Reshaping a nanobody against a CYTH domain

The starting design is a nanobody that rests against a CYTH domain-containing protein from the Parcubacteria group, using all three CDR loops and part of its framework.

Target sequence: MIEKLVRGSEFVGEVKLDDVYYDTPDFVLMKQDKYLRRRNGQFEFKVSTELVINAPIAHYRELTSDGEIREELGLGRGDFEQTVKKAGYKPMVPIKTLRKKYKEGDFNIDIDSADFGHDVAEVELMVEKEEEVQEAVGRIKQFAFSKGFGGKSEEGIRGKVIEYLYRKNHAVYEEIVESWKRLEAAHLRSN

Starting nanobody: QVQLQESGGGLVQAGGSLRLSCAASGSFFRFNLMGWYRQAPGKQRELVAHSFSNGGTNYADSVKGRFTISRDNAKNTVYLQMNSLKPEDTAVYYCNALIYNSALGLYDYWGQGTQVTVSS

Predicted complex (target, then binder):
């Protein structure tokens, strides 16, 4: 199945990702669909766009500078990792991934194999302007059609961190899902 | 279980109009995207129009100015108004809806399709 996706694509290389996701013991960030991770030593923070909690794939904002993350989380000055820990964010989910990277035209294809046994494929387009994002969704779907995917309803595949929790701490997974349902219900009422 | 049901297809003469509807049921989460694709015999399925939850739209070049997508979020329904129809618009039209949710993953839902036939 994954072999069909990269048929005719150029293999670009492999990378190892050493991810540790930080959160409070109650998972307050993930309950808001926010993700603080340390990837190969560098902190990154993914936040849903202000328009929708469950944005299309390309609508997460990624903050990669310590200054931006500090401002977003209201962290103090000083050593960044220490300020993260003092704010109550602890290393909660460790995931090591082997990422095989492919390219075909404007498309980048990543085939991830996580150490806990979850495989995920991601297809993305590089776009320069916001207006190109909406067109990119259609192009990604057309690319999938050309590889023999799509056109039939299929069960979704969880991302790596959520699948980890589904398997390793199912009670927390259910709390996160319930939190998202409450946020969705509150959003519908305010409209 | 999410289900998409199309309606409104049929036979129409060139220059005519049709309005397609697609009602979605069984989803607790809003769809990030609802849209229409079409497939003519012997051809690959192609995008016609997308409607994003934020109000944005995207159209294939071949239908711009002639087709209009709209959605009713309260009814989880998407519409495609097709005007100035041409024989080359003849195809099976499929409703598509997308949910991305970190807990559920990426769900790409498709309807069974409705036939649109435009006679010359």
């Amino acid at each position: 199945m994954i072999e069909k996706l990269v048929r005719g694509s150029e293999f670009v290389g492999e990378v190892k990702l050493d991810d540790v996701y930080y959160d409070t013991p109650d998972f307050v960030l993930m309950k808001q669909d926010k993700y603080l991770r340390r990837r190969n030593g560098q902190f990154e923070f993914k936040v849903s766009t202000e328009l929708v909690i469950n944005a299309p794939i390309a609508h997460y904002r990624e903050l990669t500078s310590d200054g931006e993350i500090r401002e977003e989380l209201g962290l103090g000055r000083g050593d960044f990792e220490q300020t993260v820990k003092k704010a109550g964010y602890k290393p909660m989910v460790p995931i090591k991934t082997l990422r095989k990277k492919y390219k075909e035209g404007d498309f980048n294809i990543d085939i991830d194999s996580a150490d806990f046994g979850h495989d995920v494929a991601e297809v993305e387009l590089m776009v320069e302007k916001e207006e190109e994002v909406q067109e990119a969704v259609g192009r990604i779907k057309q690319f999938a059609f050309s590889k023999g995917f799509g056109g039939k309803s299929e069960e979704g595949i969880r991302g790596k961190v959520i699948e980890y929790l589904y398997r390793k701490n199912h009670a927390v997974y259910e709390e996160i899902v319930e939190s998202w349902k409450r946020l969705e219900a509150a959003h519908l009422r305010s409209n | 279980q999410v289900q998409l049901q199309e309606s409104g297809g049929g036979l129409v003469q060139a220059g005519g109009s049709l309005r397609l509807s697609c009602a979605a049921s069984g989803s607790f989460f809003r769809f990030n995207l609802m849209g229409w694709y079409r497939q003519a015999p012997g051809k690959q399925r192609e995008l016609v129009a997308h409607s994003f939850s934020n109000g944005g739209t995207n159209y294939a070049d071949s239908v711009k100015g002639r087709f209009t997508i709209s959605r009713d979020n309260a009814k989880n329904t998407v519409y495609l108004q097709m005007n100035s129809l041409k024989p080359e618009d003849t195809a099976v039209y499929y409703c598509n809806a997308l949910i991305y949710n970190s807990a559920l993953g990426l769900y790409d839902y498709w309807g069974q399709g409705t036939q649109v036939t435009v006679s010359s």

Numbering runs sequentially along each chain, with no antibody scheme. CDR1 lies on the target helix carrying W180 and E184. CDR2 and the framework meet the helix around target V137 and K141, while CDR3 reaches both helices and the strand around target E155. Every structure and effect here is a computer prediction, with nothing measured in a lab. Each variant is compared with the best design so far, the parent sequence, and all substitutions are in the nanobody.

The first variant is S53L+N101R+Y107F. S53 in CDR2 has no stable contact; in CDR3, N101 grazes target W180 and Y107 lies against target E155 and G156. Predicted binding is improved, and this becomes the parent sequence. L53 stays unengaged, F107 keeps target E155, and R101 forms a salt bridge with target E184. That charge pair may help, though no substitution is tested alone.

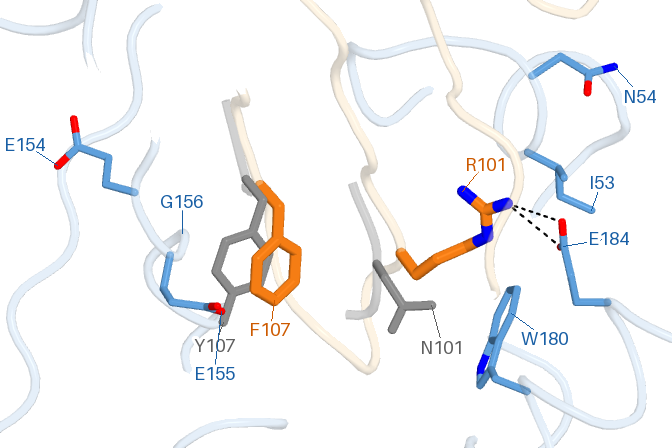
Y107F and N101R near target E155, W180 and E184, with old side chains gray, new ones orange and target residues blue. Throughout, dashed lines are the polar contacts of just the one model drawn; a bond that most other predictions lack is treated as absent in the text.

Y100L replaces a CDR3 tyrosine that touches target A58. Predicted binding is essentially unchanged, so the parent sequence stays. The nanobody shifts and L100 meets target V137, with gains and losses elsewhere that may cancel.

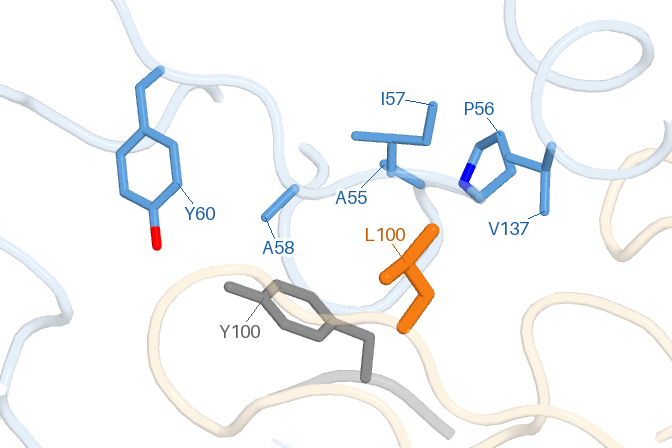
Y100L with target A58, Y60 and V137.

F29W enlarges a CDR1 ring nestled against target W180, K181 and E184. Predicted affinity rises, and the substitution is kept. Tryptophan touches the same residues, perhaps covering the helix more fully.

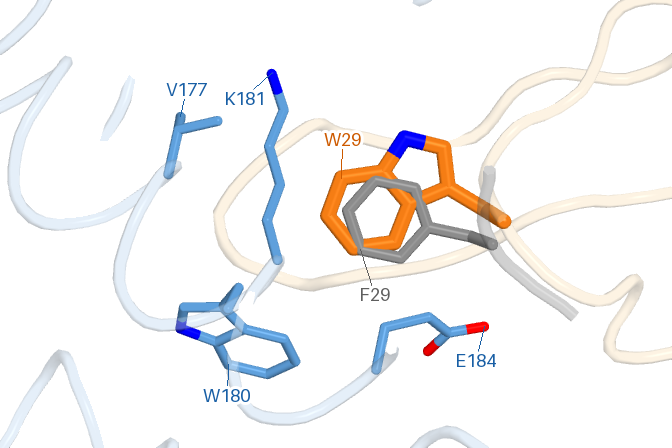
F29W with target W180, K181 and E184.

L98V+S102K+A103W alters CDR3, where L98 brushes target K141, S102 hydrogen-bonds to target D33 and Y35, and A103 rests on target W180. Computed binding goes down sharply, and the variant is dropped. V98 still only skims target K141 and W103 adds target D33, but K102 loses the serine's hydrogen bonds and CDR1 sheds contacts. The bulkier loop may fit poorly.

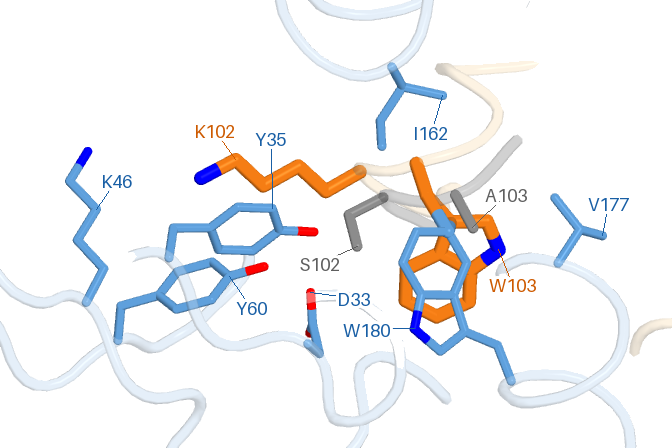
A103W and S102K with target D33, Y35 and W180.

L98F, on its own, replaces the leucine that brushes target K141. Predicted affinity holds about level, and the parent sequence stands. In a shifted pose, the ring presses against target V137 and K141, a gain possibly offset by framework R45 losing hydrogen bonds.

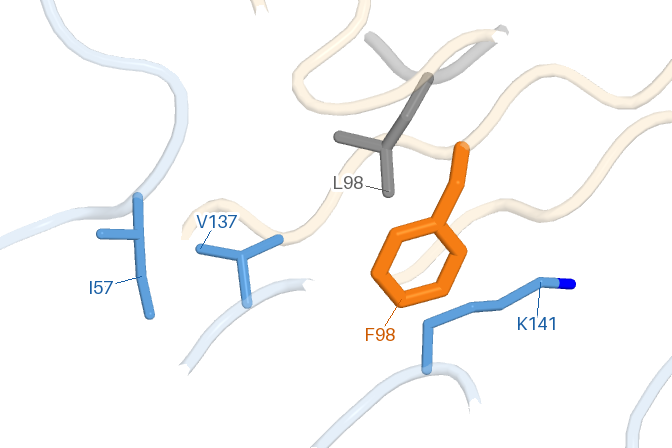
L98F with target I57, V137 and K141.

L98F+S102E pairs that substitution with an acid replacing the serine bonded to target D33 and Y35. Predicted binding is reduced, and neither is kept. E102 forms a salt bridge with target K46 and touches target Y35 and Y60, while F98 has no lasting contact. Since L98F alone is neutral, glutamate looks responsible, perhaps because it sits poorly near acidic target D33.

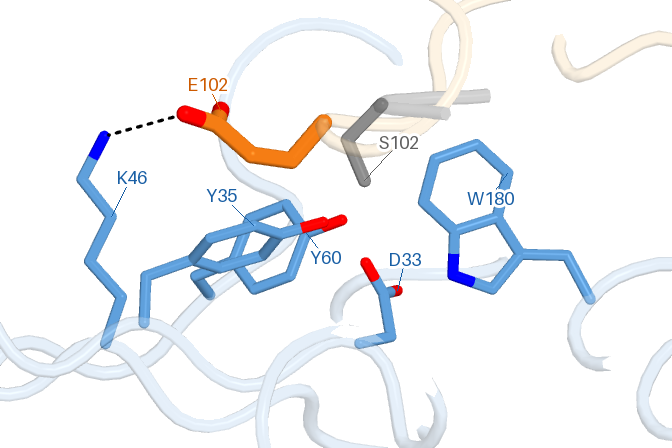
S102E with target D33, Y35, K46 and Y60.

N58D puts a negative charge on a CDR2 residue lying against target E135. Predicted affinity falls steeply, so asparagine stays. D58 makes no stable contact, and nanobody H50 loses target V137. Repulsion between the two acids is a likely cause.

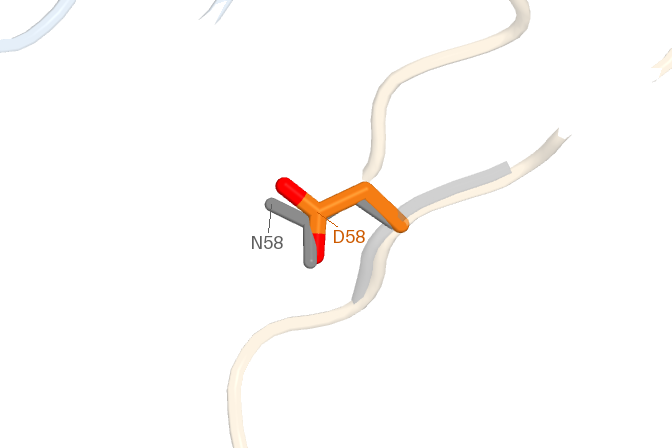
N58D, with the old binder laid onto the new pose and no target residue close enough to draw.

L98F+L106M changes two lightly engaged CDR3 leucines, L98 near target K141 and L106 near target G156 and I157. Computed binding goes up, and both enter the parent sequence. The pose moves: F98 meets target V137 and K141, while M106 lies against target F149 and pairs backbones with target I157. Given the neutral result for L98F, methionine makes the difference, at least alongside F98. Its flexible chain may reach this hydrophobic patch better than branched leucine.

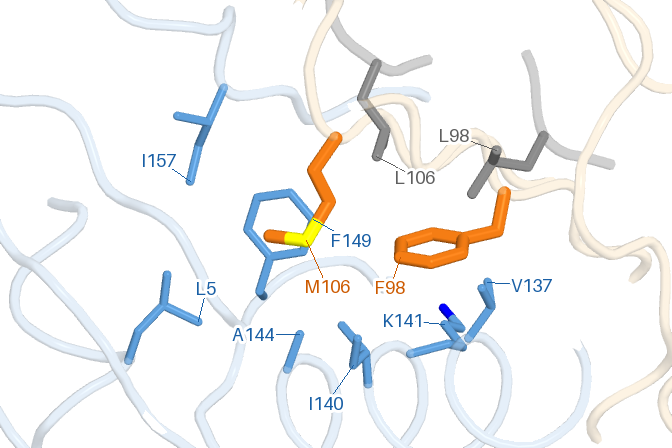
L106M and L98F with target V137, K141, F149 and I157.

Next is F98Y+Y100R+S102Y. F98 touches target V137 and K141; Y100 now contacts target V137 and I140 and hydrogen-bonds to the backbone of target V123; S102 meets target A55, I57 and Y60. Predicted binding is greatly reduced, and the variant is discarded. In an altered pose, Y98 moves to target P56, R100 to target A55, I57 and A58, and Y102 to target D33, V52 and W180. Leaving the hydrophobic helix surface probably hurts, though the blame cannot be divided.

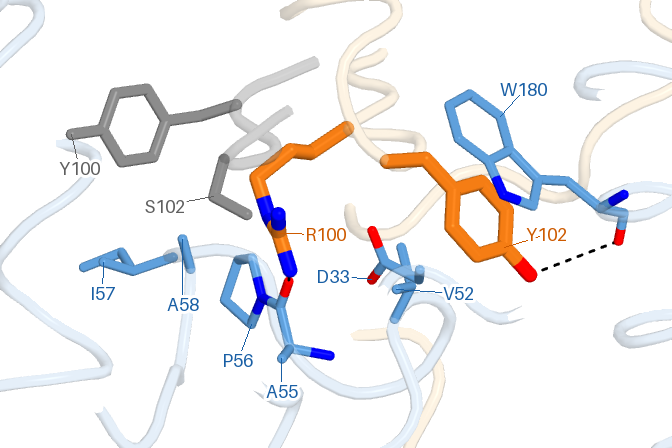
Y100R and S102Y with target D33, A55, I57 and W180.

F52N+D108K changes two loops. F52 in CDR2 rests on target Q134 and E135. D108 in CDR3 forms a salt bridge with target K141, touches target F149 and G150, and pairs backbones with target E155. Predicted affinity falls a long way, leaving the parent sequence in place. No reliable pose emerges, so contacts cannot explain the loss, though both removing a ring and facing lysine with lysine could contribute.

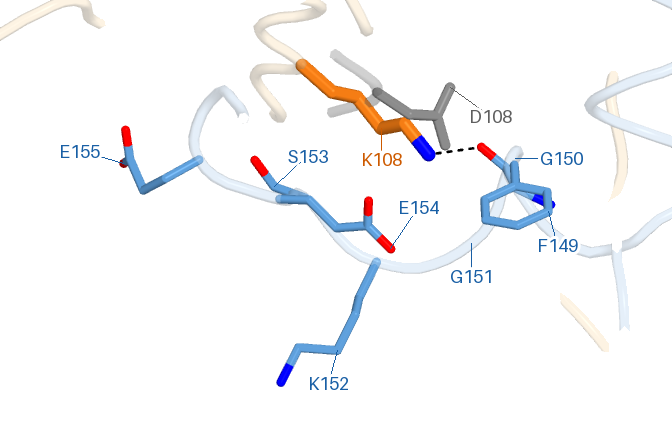
D108K with target F149, G150 and E155.

L33D replaces a CDR1 leucine seated against target V137, G138 and K141. Computed binding goes far down, and leucine is retained. D33 gains a salt bridge with target K141, but the pose shifts and CDR2 loses contacts. A charge pair apparently cannot replace nonpolar packing here.

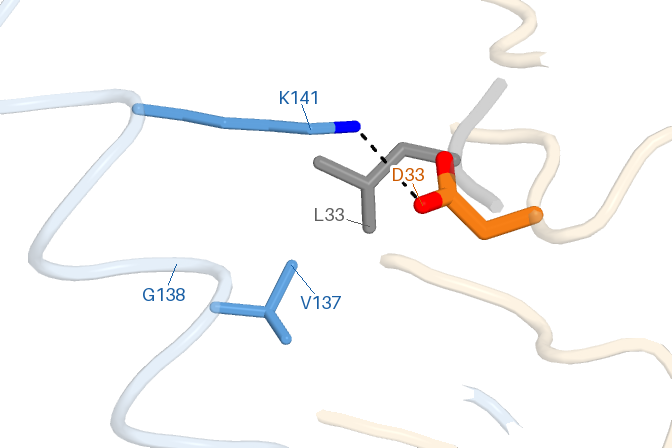
L33D with target V137, G138 and K141.

S102K+D108R adds positive charge where S102 meets target A55, I57 and Y60 and where D108 pairs with target K141. The result is a large fall in predicted affinity, and neither is adopted. R108 finds a salt bridge with target E154 in a changed pose, but sits near target K141, while K102 approaches target K46. Either repulsion could be costly.

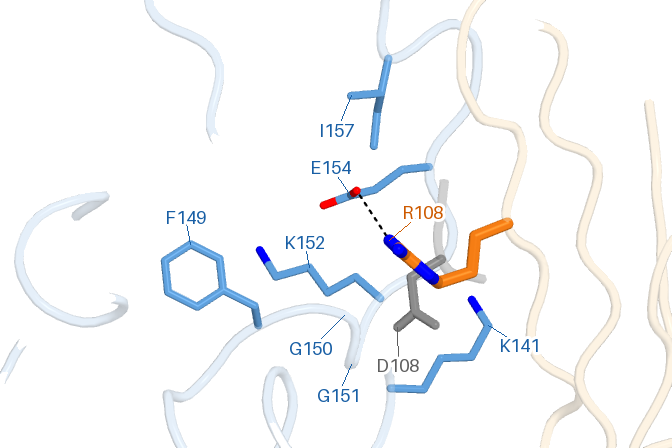
D108R with target K141, G150 and E154.

F28I+F98L+M106L restores two leucines and changes CDR1's F28, which lies on target K181, E184 and A185. F98 contacts target V137 and K141, and M106 target F149 and I157. Predicted binding is strongly reduced, so the parent sequence remains. The nanobody shifts, I28 keeps only target K181, and both leucines make just glancing contact. Undoing the earlier CDR3 gain plausibly matters, though I28 may contribute.

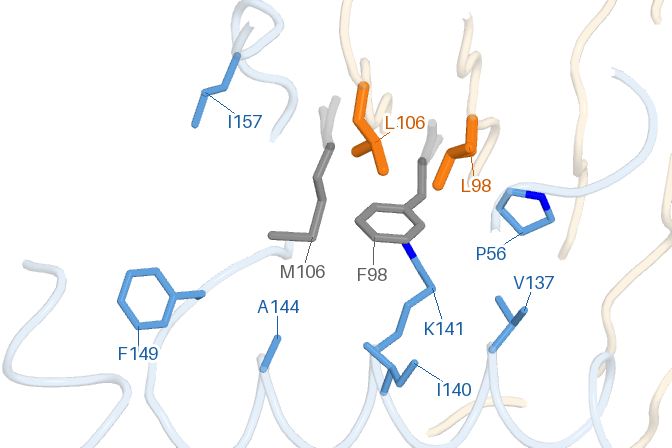
M106L and F98L with target V137, K141, F149 and I157.

F28G+W29F removes the side chain lying on target K181, E184 and A185 and shrinks its neighbor, which touches target W180, K181 and E184. Predicted affinity rises, and both are carried forward. G28 hardly meets the helix, while F29 settles against target V177, W180 and K181. Tryptophan was favored beside F28, so the preferred ring may depend on its neighbor, or glycine may supply the gain. The contacts do not settle it.

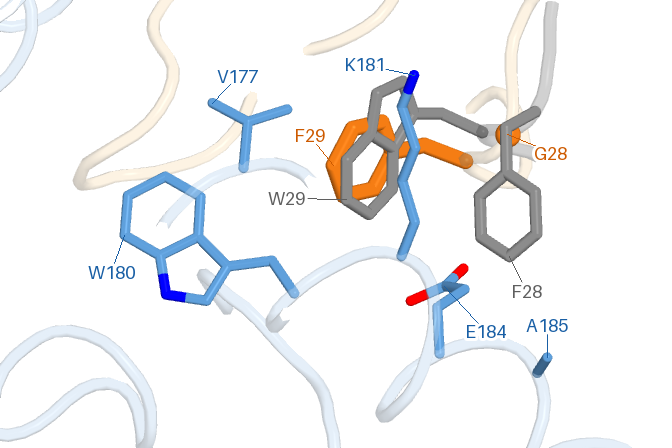
W29F and F28G with target V177, W180, K181 and E184.

F29M+D108G replaces the ring on target V177, W180 and K181 along with the acid paired with target K141. Computed binding drops heavily, and the variant is set aside. Its placement is too uncertain to read contacts from, but losing the aromatic packing, the salt bridge or both could be responsible.

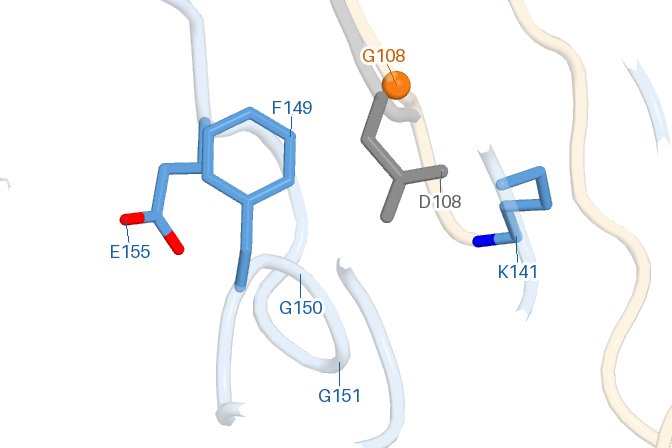
D108G laid onto the earlier design's pose, with target K141, F149 and E155.

The best design overall is the F28G+W29F variant, which differs from the start by F28G+S53L+L98F+N101R+L106M+Y107F. Its predicted binding is greatly improved over the starting design, and its interface is modelled with confidence.

Final nanobody: QVQLQESGGGLVQAGGSLRLSCAASGSGFRFNLMGWYRQAPGKQRELVAHSFLNGGTNYADSVKGRFTISRDNAKNTVYLQMNSLKPEDTAVYYCNAFIYRSALGMFDYWGQGTQVTVSS

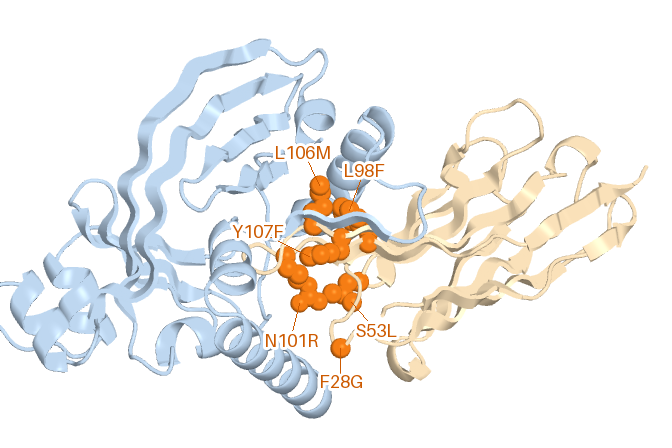
The final complex, with the target pale blue, the binder pale orange and side chains that differ from the start as orange spheres.

Against this target, the predictions favor a binder that surrounds target K141 with nonpolar packing from L33, Y37 and F98, a hydrogen bond from N96 and a salt bridge from D108. They favor methionine at 106, together with F98, to reach target F149, while M106, D108 and W110 pair their backbones with the target stretch from S153 to I157. At the helix carrying target W180 and E184, they favor an aromatic ring at binder position 29 and need no large side chain at 28. In the best design, R30 and R101 both pair with target E184.

The predictions also favor keeping binder position 102 a small, hydrogen-bonding serine and avoiding positive charge at 102 and 108, although that evidence comes from combined substitutions. Aspartate at binder position 33 or 58 is strongly disfavored on its own. A new salt bridge is no guarantee, since several variants gain one while their predicted affinity falls.